User: What chemical problem does this site on a DUF1641 domain-containing protein from Chloroflexota pose for a nanobody?

Advisor: The site is helical and mixes nonpolar side chains and exposed glycines with charged and polar groups. A binder has to cover the greasy parts while leaving the polar ones a partner or access to water. All the structures and binding effects described here come from a predictive model, not from experiments.

User: Here is the target: MNEIKRQQFKKQLDQLSGPIDLLSDPNLGNLFEILQKVLDDRSLQPEEIVENLGAAVEAVQAAMPDLSGMVDTAEVAKSMLELVGELLSNLGDFSS

And the starting nanobody: QVQLAESGGGLVQPGGSLRLSCSASGGTSNIILMGWYRQAPGKQRELVASIYMDPSGVTNYADSVKGRFTISRDNVEKRVYLEMNNLKPEDTAVYYCNAIDRDDDYWGQGTQVTVSS

Folding the sequences together gives this model.
Amino acid sequence: MNEIKRQQFKKQLDQLSGPIDLLSDPNLGNLFEILQKVLDDRSLQPEEIVENLGAAVEAVQAAMPDLSGMVDTAEVAKSMLELVGELLSNLGDFSS
Amino acid sequence: QVQLAESGGGLVQPGGSLRLSCSASGGTSNIILMGWYRQAPGKQRELVASIYMDPSGVTNYADSVKGRFTISRDNVEKRVYLEMNNLKPEDTAVYYCNAIDRDDDYWGQGTQVTVSS
């Protein structure tokens, strides 16, 4: 169960890698790297995951008002924020 | 389409408290995050606090407000609240409710908070 969910999240995240590389937005790139770390590193504790993702989410949200007129960047940001929310709702599945 | 209505702003002395409220109406089932931004004269709009609207309910705060402000939600009524304690003159700004869903971001009209002796 935990491994199946983890692989599902990795697949969703990998679909964003191309858009994120193309956009070159530093906040999206950072959030992407932290999501990869959270999904790959089984040693992370839930509170570490929440802290690391929280800070990265804060940076993306702080930049959201400046994304007006950058439609592709704003769409990727929303997809990443949604993925974070789904991951946080499933944190019990990641602790093994 | 989501419509946001803020309330609770006003004038308060330093060290005082205010509670902001924001209600969301319309197509609210897809909202990912709700929160508060603020904009002081001559400054850029900045994030104050946010809360995930999914079961996690995880919150985020700007460093400048940690320990003083608390965001909370009523997920049934689709409301968020910002309890602001130990207010300082630098908290003076227009506070905007924000909601992010899959299609768009939505903003309230803003409510003025003024902290002055």

Numbering runs sequentially along each chain, with no antibody scheme. What does leucine in place of the binder's Val58, in CDR2, do?

Advisor: It gives a poorer predicted binder, so the starting design remains the incumbent, the best so far. Valine rests against the target's Leu88, whereas the leucine variant has no reliable pose. Both are nonpolar, so leucine's different branching may fit less well.

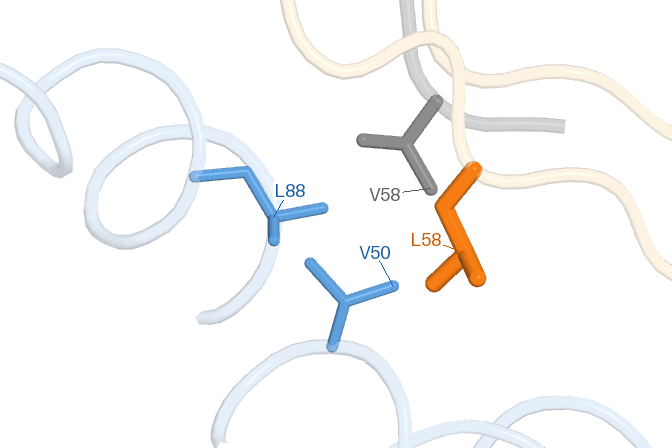
Leucine in place of Val58 near the target's Val50 and Leu88, with the old side chain gray, the new one orange and target residues blue. Throughout, dashed lines are the polar contacts of just the one model drawn; the text counts only contacts that most of the models share.

User: What about asparagine in place of Asp54, also in CDR2?

Advisor: Predicted affinity is higher, and this variant becomes the incumbent. Aspartate lies against the target's Gly85 and hydrogen-bonds to its Ser89. Asparagine keeps both interactions and adds a hydrogen bond to the Gly85 backbone. The likely reason is that its amide can donate to a carbonyl, which a charged carboxylate cannot.

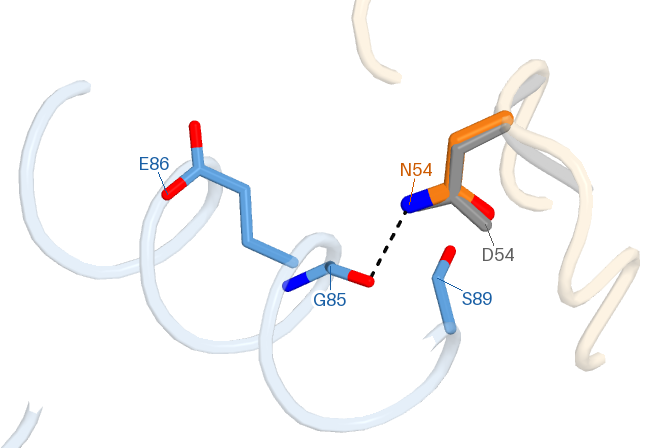
Asparagine in place of Asp54, with the target's Gly85, Glu86 and Ser89.

User: Suppose histidine goes in place of Leu33, methionine in place of Ser56 and alanine in place of Asp105.

Advisor: Together they are expected to hurt badly, and no dependable pose emerges. In the incumbent, Leu33 in CDR1 contacts the target's Gln61 and Leu81, Ser56 in CDR2 meets its Leu88 and Ser89, and Asp105 in CDR3 only grazes its Met64 and Lys78. The blame cannot be assigned to any one mutation.

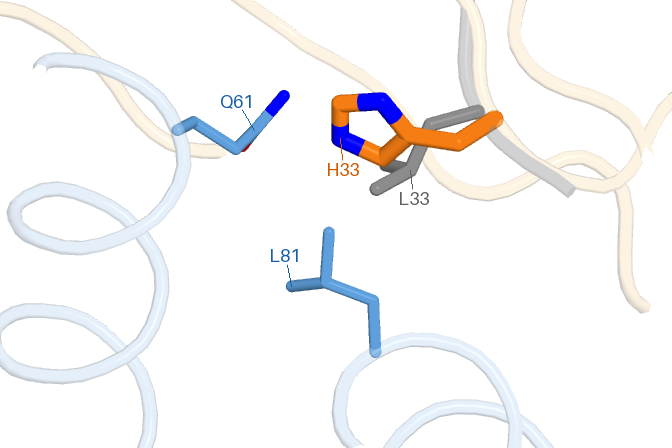
Histidine in place of Leu33, overlaid on the earlier pose, with the target's Gln61 and Leu81.

User: And glutamate in place of Asp101, in CDR3?

Advisor: The predicted effect is positive, so Glu101 joins Asn54 in the incumbent. Either acid only brushes the target's Lys78, although the binder's Asp105 now settles against that lysine. The longer side chain may shift the loop, but its own contacts do not explain the gain.

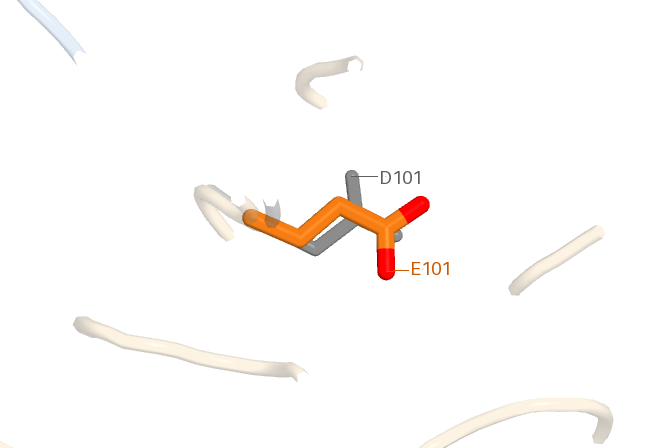
Glutamate in place of Asp101, with no target residue close enough to draw.

User: How does phenylalanine in place of Tyr52, in CDR2, fare?

Advisor: It is predicted to impair binding and is dropped. Tyrosine lies across the target's Val84, Gly85 and Leu88 and hydrogen-bonds to the Leu81 backbone. Phenylalanine keeps that packing and also reaches the target's Val57, but has no hydroxyl to make the bond. Other contacts shift too, yet the lost hydrogen bond is the simplest explanation.

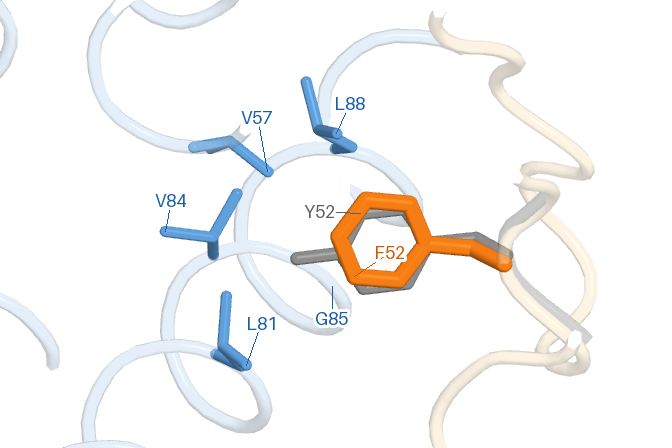
Phenylalanine in place of Tyr52, with the target's Val57, Leu81, Val84, Gly85 and Leu88.

User: Take phenylalanine in place of Val58, aspartate back in place of Glu101, and asparagine in place of Asp105.

Advisor: Predicted affinity is essentially unchanged, and the incumbent stays. Phe58 adds the target's Gly54 to valine's contacts with Val50 and Leu88, while the binder's Tyr52 loses some packing. Asp101 stays marginal, and neutral Asn105 gives up a salt bridge with the target's Lys78 to lean on Met64. Gains and losses may cancel. Since a ring fits at 58, size alone is unlikely to explain leucine's result there.

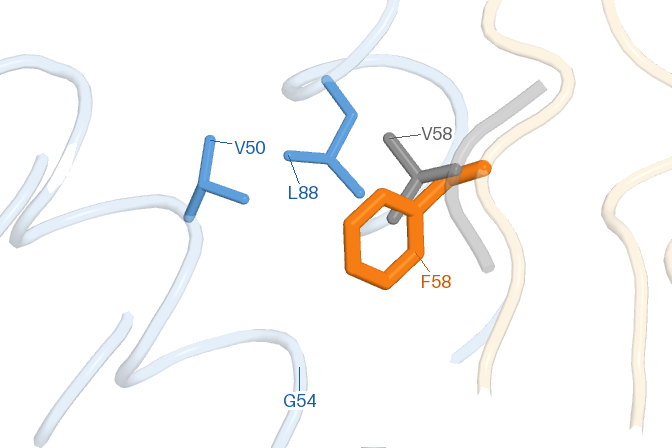
Phenylalanine in place of Val58, with the target's Val50, Gly54 and Leu88.

User: What follows from tyrosine in place of Leu33, leucine in place of Ile100 and asparagine in place of Asp105?

Advisor: This is a far poorer predicted binder, with no trustworthy pose. The mutations alter Leu33's seat on the target's Gln61 and Leu81, swap the lightly engaged Ile100 in CDR3, and remove the charge that pairs with the target's Lys78. Asn105 also appears in the previous, neutral variant, which casts suspicion on the other two.

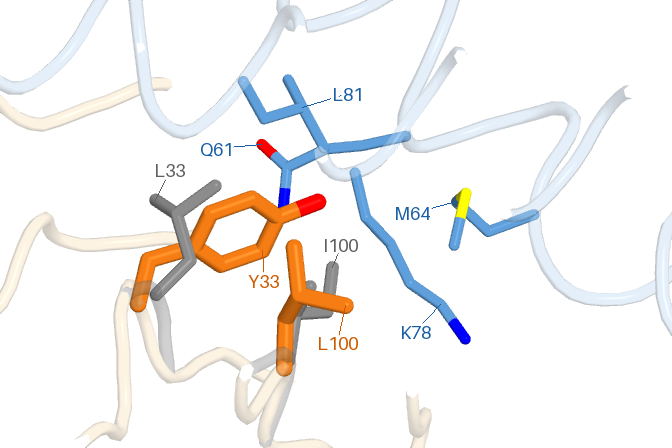
Tyrosine in place of Leu33 and leucine in place of Ile100, overlaid on the earlier pose, with the target's Gln61, Met64, Lys78 and Leu81.

User: What about serine in place of Asp103, in CDR3?

Advisor: That is expected to hurt, and the aspartate stays. Both residues make only glancing contact with the target's Lys78, while the variant brings the binder's framework Asp63 near the like-charged Glu58 of the target. Weaker attraction to the lysine could matter, but the contacts offer no firm explanation.

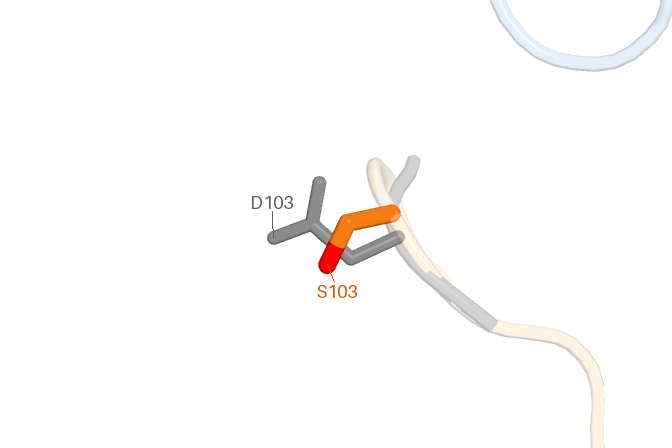
Serine in place of Asp103, with no target residue near enough to draw.

User: And lysine in place of Ile32, in CDR1?

Advisor: Predicted affinity is much lower. Isoleucine packs against the target's Glu82, so a positive charge might seem a natural partner, yet the variant finds no reliable pose. The contact may depend on a compact nonpolar shape meeting the glutamate's carbon stem.

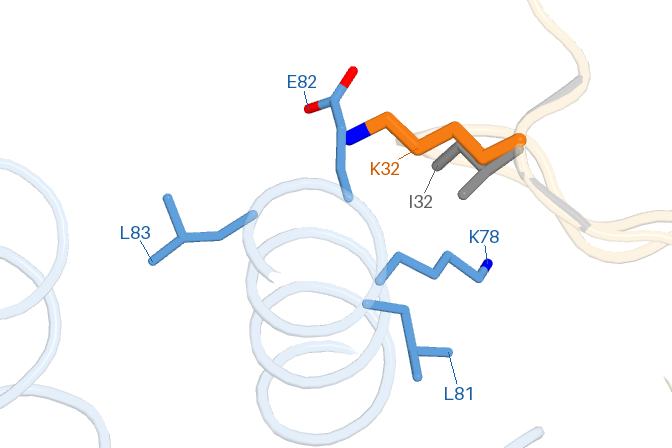
Lysine in place of Ile32, overlaid on the earlier pose, with the target's Lys78, Leu81, Glu82 and Leu83.

User: How about tyrosine in place of Ser56?

Advisor: The predicted effect is strongly negative. Serine sits against the target's Leu88, and with tyrosine the model cannot place the nanobody with confidence. This part of CDR2 may have little room, which would also fit the earlier variant carrying methionine here.

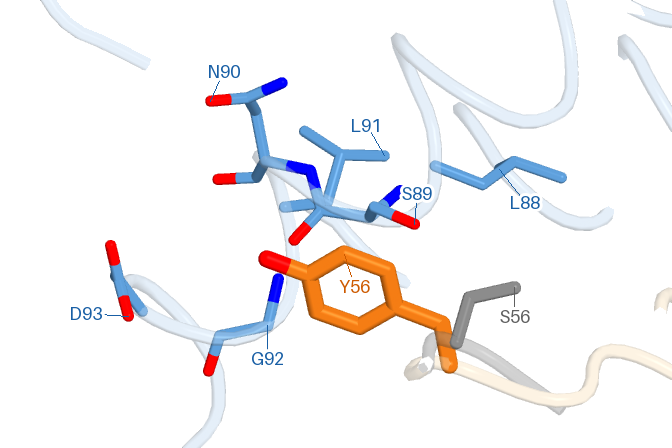
Tyrosine in place of Ser56, overlaid on the earlier pose, with the target's stretch from Leu88 to Asp93.

User: What does glutamine in place of Ile32 do?

Advisor: It is predicted to impair binding severely. Isoleucine's contact with the target's Glu82 gives way to an uncertain pose. Glutamine is neutral, so lysine's charge is probably not the whole problem: both replacements are flexible, polar and without isoleucine's branching.

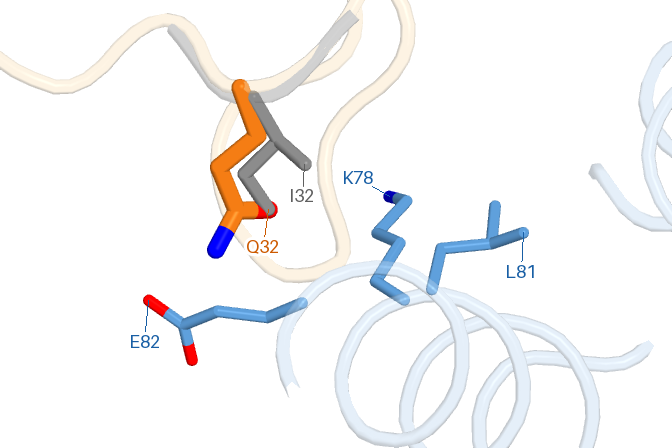
Glutamine in place of Ile32, overlaid on the earlier pose, with the target's Lys78, Leu81 and Glu82.

User: And tyrosine in place of Leu33, on its own?

Advisor: Alone it makes a much poorer predicted binder, again without a dependable pose. Leucine nestles against the target's Gln61 and Leu81, where a rigid ring may not fit. This mutation could by itself account for the loss in the earlier combination containing it.

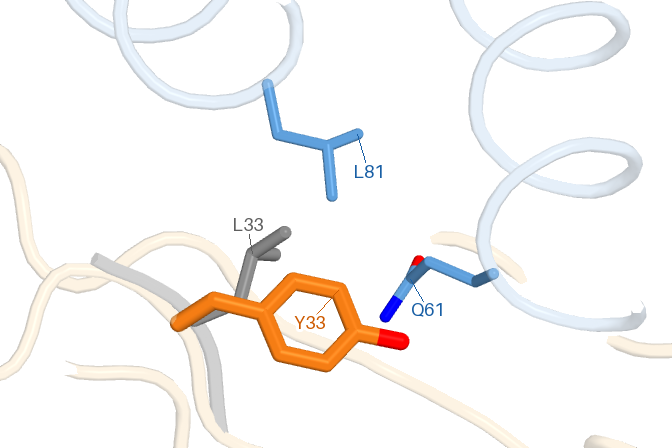
Tyrosine in place of Leu33, overlaid on the earlier pose, with the target's Gln61 and Leu81.

User: What happens with phenylalanine in place of Leu33?

Advisor: Predicted affinity is far lower. The ring still contacts the target's Gln61 and Leu81, and the binder's Asn60 gains a hydrogen bond to Gln61, while its Asp63 nears the target's Glu58. These contacts hardly explain so large a loss. Still, histidine, tyrosine and phenylalanine here all appear in poor variants, suggesting that a flat ring is the wrong shape.

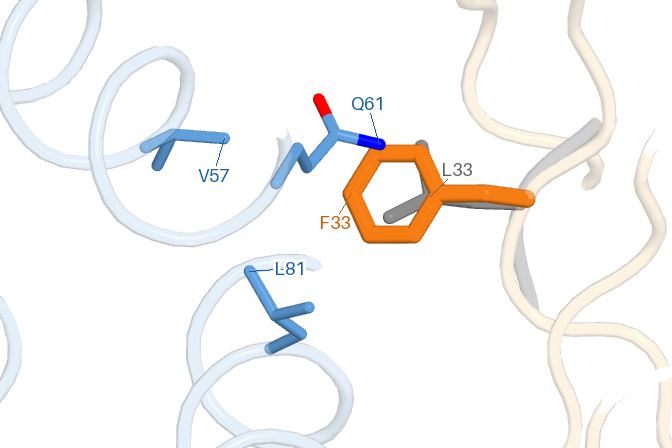
Phenylalanine in place of Leu33, with the target's Val57, Gln61 and Leu81.

User: Consider tyrosine in place of Ile32, aspartate in place of Ser50 and phenylalanine in place of Tyr52.

Advisor: The set is expected to hurt greatly, and its pose is unresolved. It replaces the isoleucine resting on the target's Glu82, puts a charge where Ser50 in CDR2 hydrogen-bonds to the target's Gln61, and removes Tyr52's hydroxyl. Phe52 alone costs less, so the others probably add to the damage.

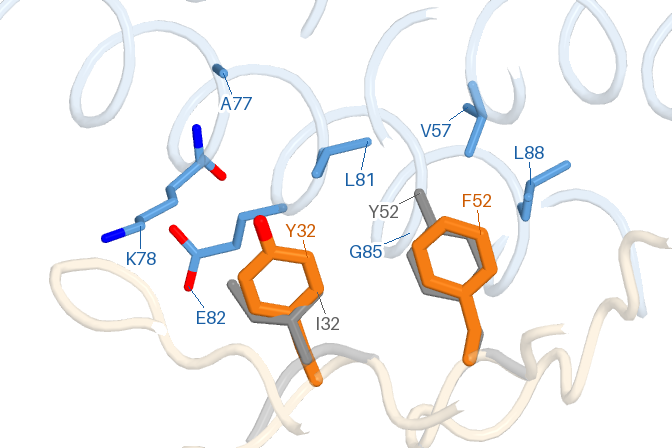
Phenylalanine in place of Tyr52 and tyrosine in place of Ile32, overlaid on the earlier pose, with target residues including Leu81, Glu82, Gly85 and Leu88.

User: What of histidine in place of Ile32, leucine in place of Ile100 and tryptophan in place of Arg102?

Advisor: The predicted effect is heavily negative, with no credible pose. The incumbent meets the target's Glu82 through Ile32's packing and a salt bridge from Arg102 in CDR3, and both residues change at once, along with the peripheral Ile100. Losing Ile32 is a plausible cause, though it is not isolated here.

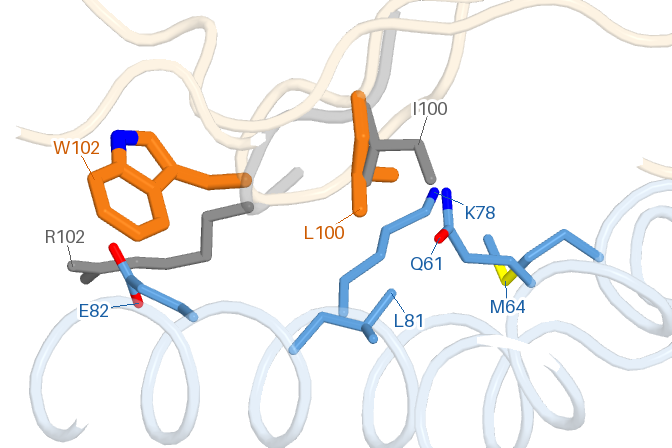
Tryptophan in place of Arg102 and leucine in place of Ile100, overlaid on the earlier pose, with the target's Gln61, Met64, Lys78, Leu81 and Glu82.

User: And tyrosine in place of Asn54?

Advisor: That is a far poorer predicted binder, and the model settles on no pose. Asparagine fits against the target's Gly85, bonding to its backbone and to Ser89. A bulky ring probably cannot come so close to the helix or reproduce those bonds.

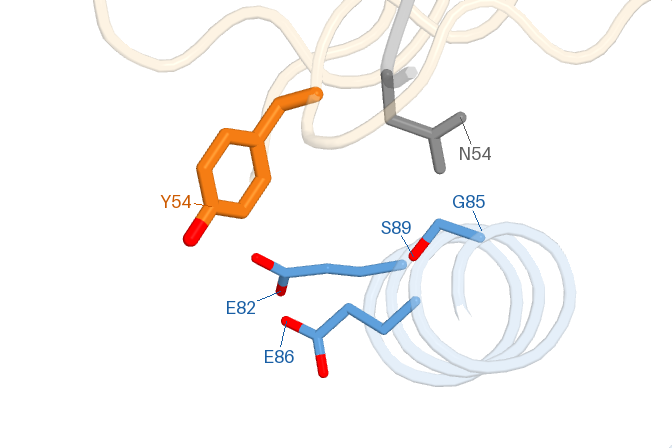
Tyrosine in place of Asn54, with the target's Glu82, Gly85, Glu86 and Ser89.

User: How do leucine in place of Ile31, phenylalanine in place of Val58 and isoleucine in place of Arg102 fare?

Advisor: They are predicted to improve binding, and all three enter the incumbent. Position 31 in CDR1 has no steady target contact either way. Phe58 again covers the target's Val50, Gly54 and Leu88, as the binder's Tyr52 shifts from Val84 and Leu88 toward Leu81. Ile102 trades the salt bridge with the target's Glu82 for packing against Lys78 and Glu82. Broader nonpolar contact may outweigh an exposed ion pair, but no single mutation can take the credit.

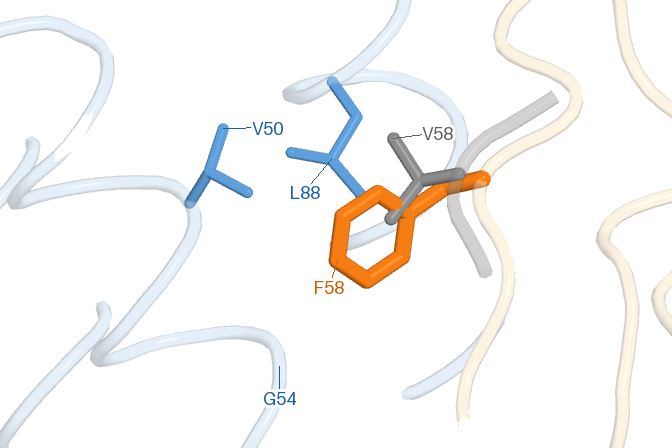
Phenylalanine in place of Val58, with the target's Val50, Gly54 and Leu88.

User: Which design is best overall?

Advisor: That last variant, carrying Leu31, Asn54, Phe58, Glu101 and Ile102. It has a confidently modelled interface and is a far better predicted binder than the start.

Its sequence is: QVQLAESGGGLVQPGGSLRLSCSASGGTSNLILMGWYRQAPGKQRELVASIYMNPSGFTNYADSVKGRFTISRDNVEKRVYLEMNNLKPEDTAVYYCNAIEIDDDYWGQGTQVTVSS

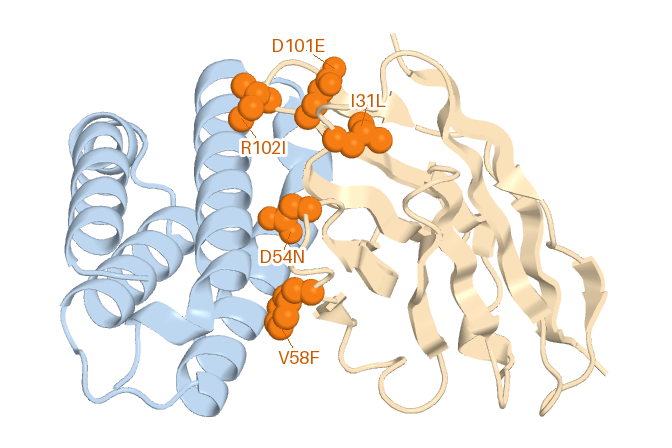
The whole final complex, with the target pale blue, the binder pale orange and side chains that differ from the start as orange spheres.

User: So what does this target want from a binder?

Advisor: The predictions favor branched aliphatic side chains in CDR1, with Ile32 against the target's Glu82 and Leu33 against its Gln61 and Leu81. In CDR2 they favor hydrogen bonds to the helix backbone, from Tyr52 to Leu81 and from Asn54 to Gly85, along with a small Ser56. The binder's Phe58 and Ile102 add nonpolar coverage, though their benefit is seen only in combination.

Around the target's Lys78, the favored design keeps the acidic Glu101, Asp103 and Asp105, the last forming a salt bridge. The binder's Tyr37, Leu47, Ser50 and Trp107 hold the target's stretch from Glu58 to Pro65, but none is varied alone.

The predictions argue against polar replacements at binder position 32, rings at 33, bulk at 54 or 56, leucine at 58, and removing the hydroxyl at 52 or the acid at 103.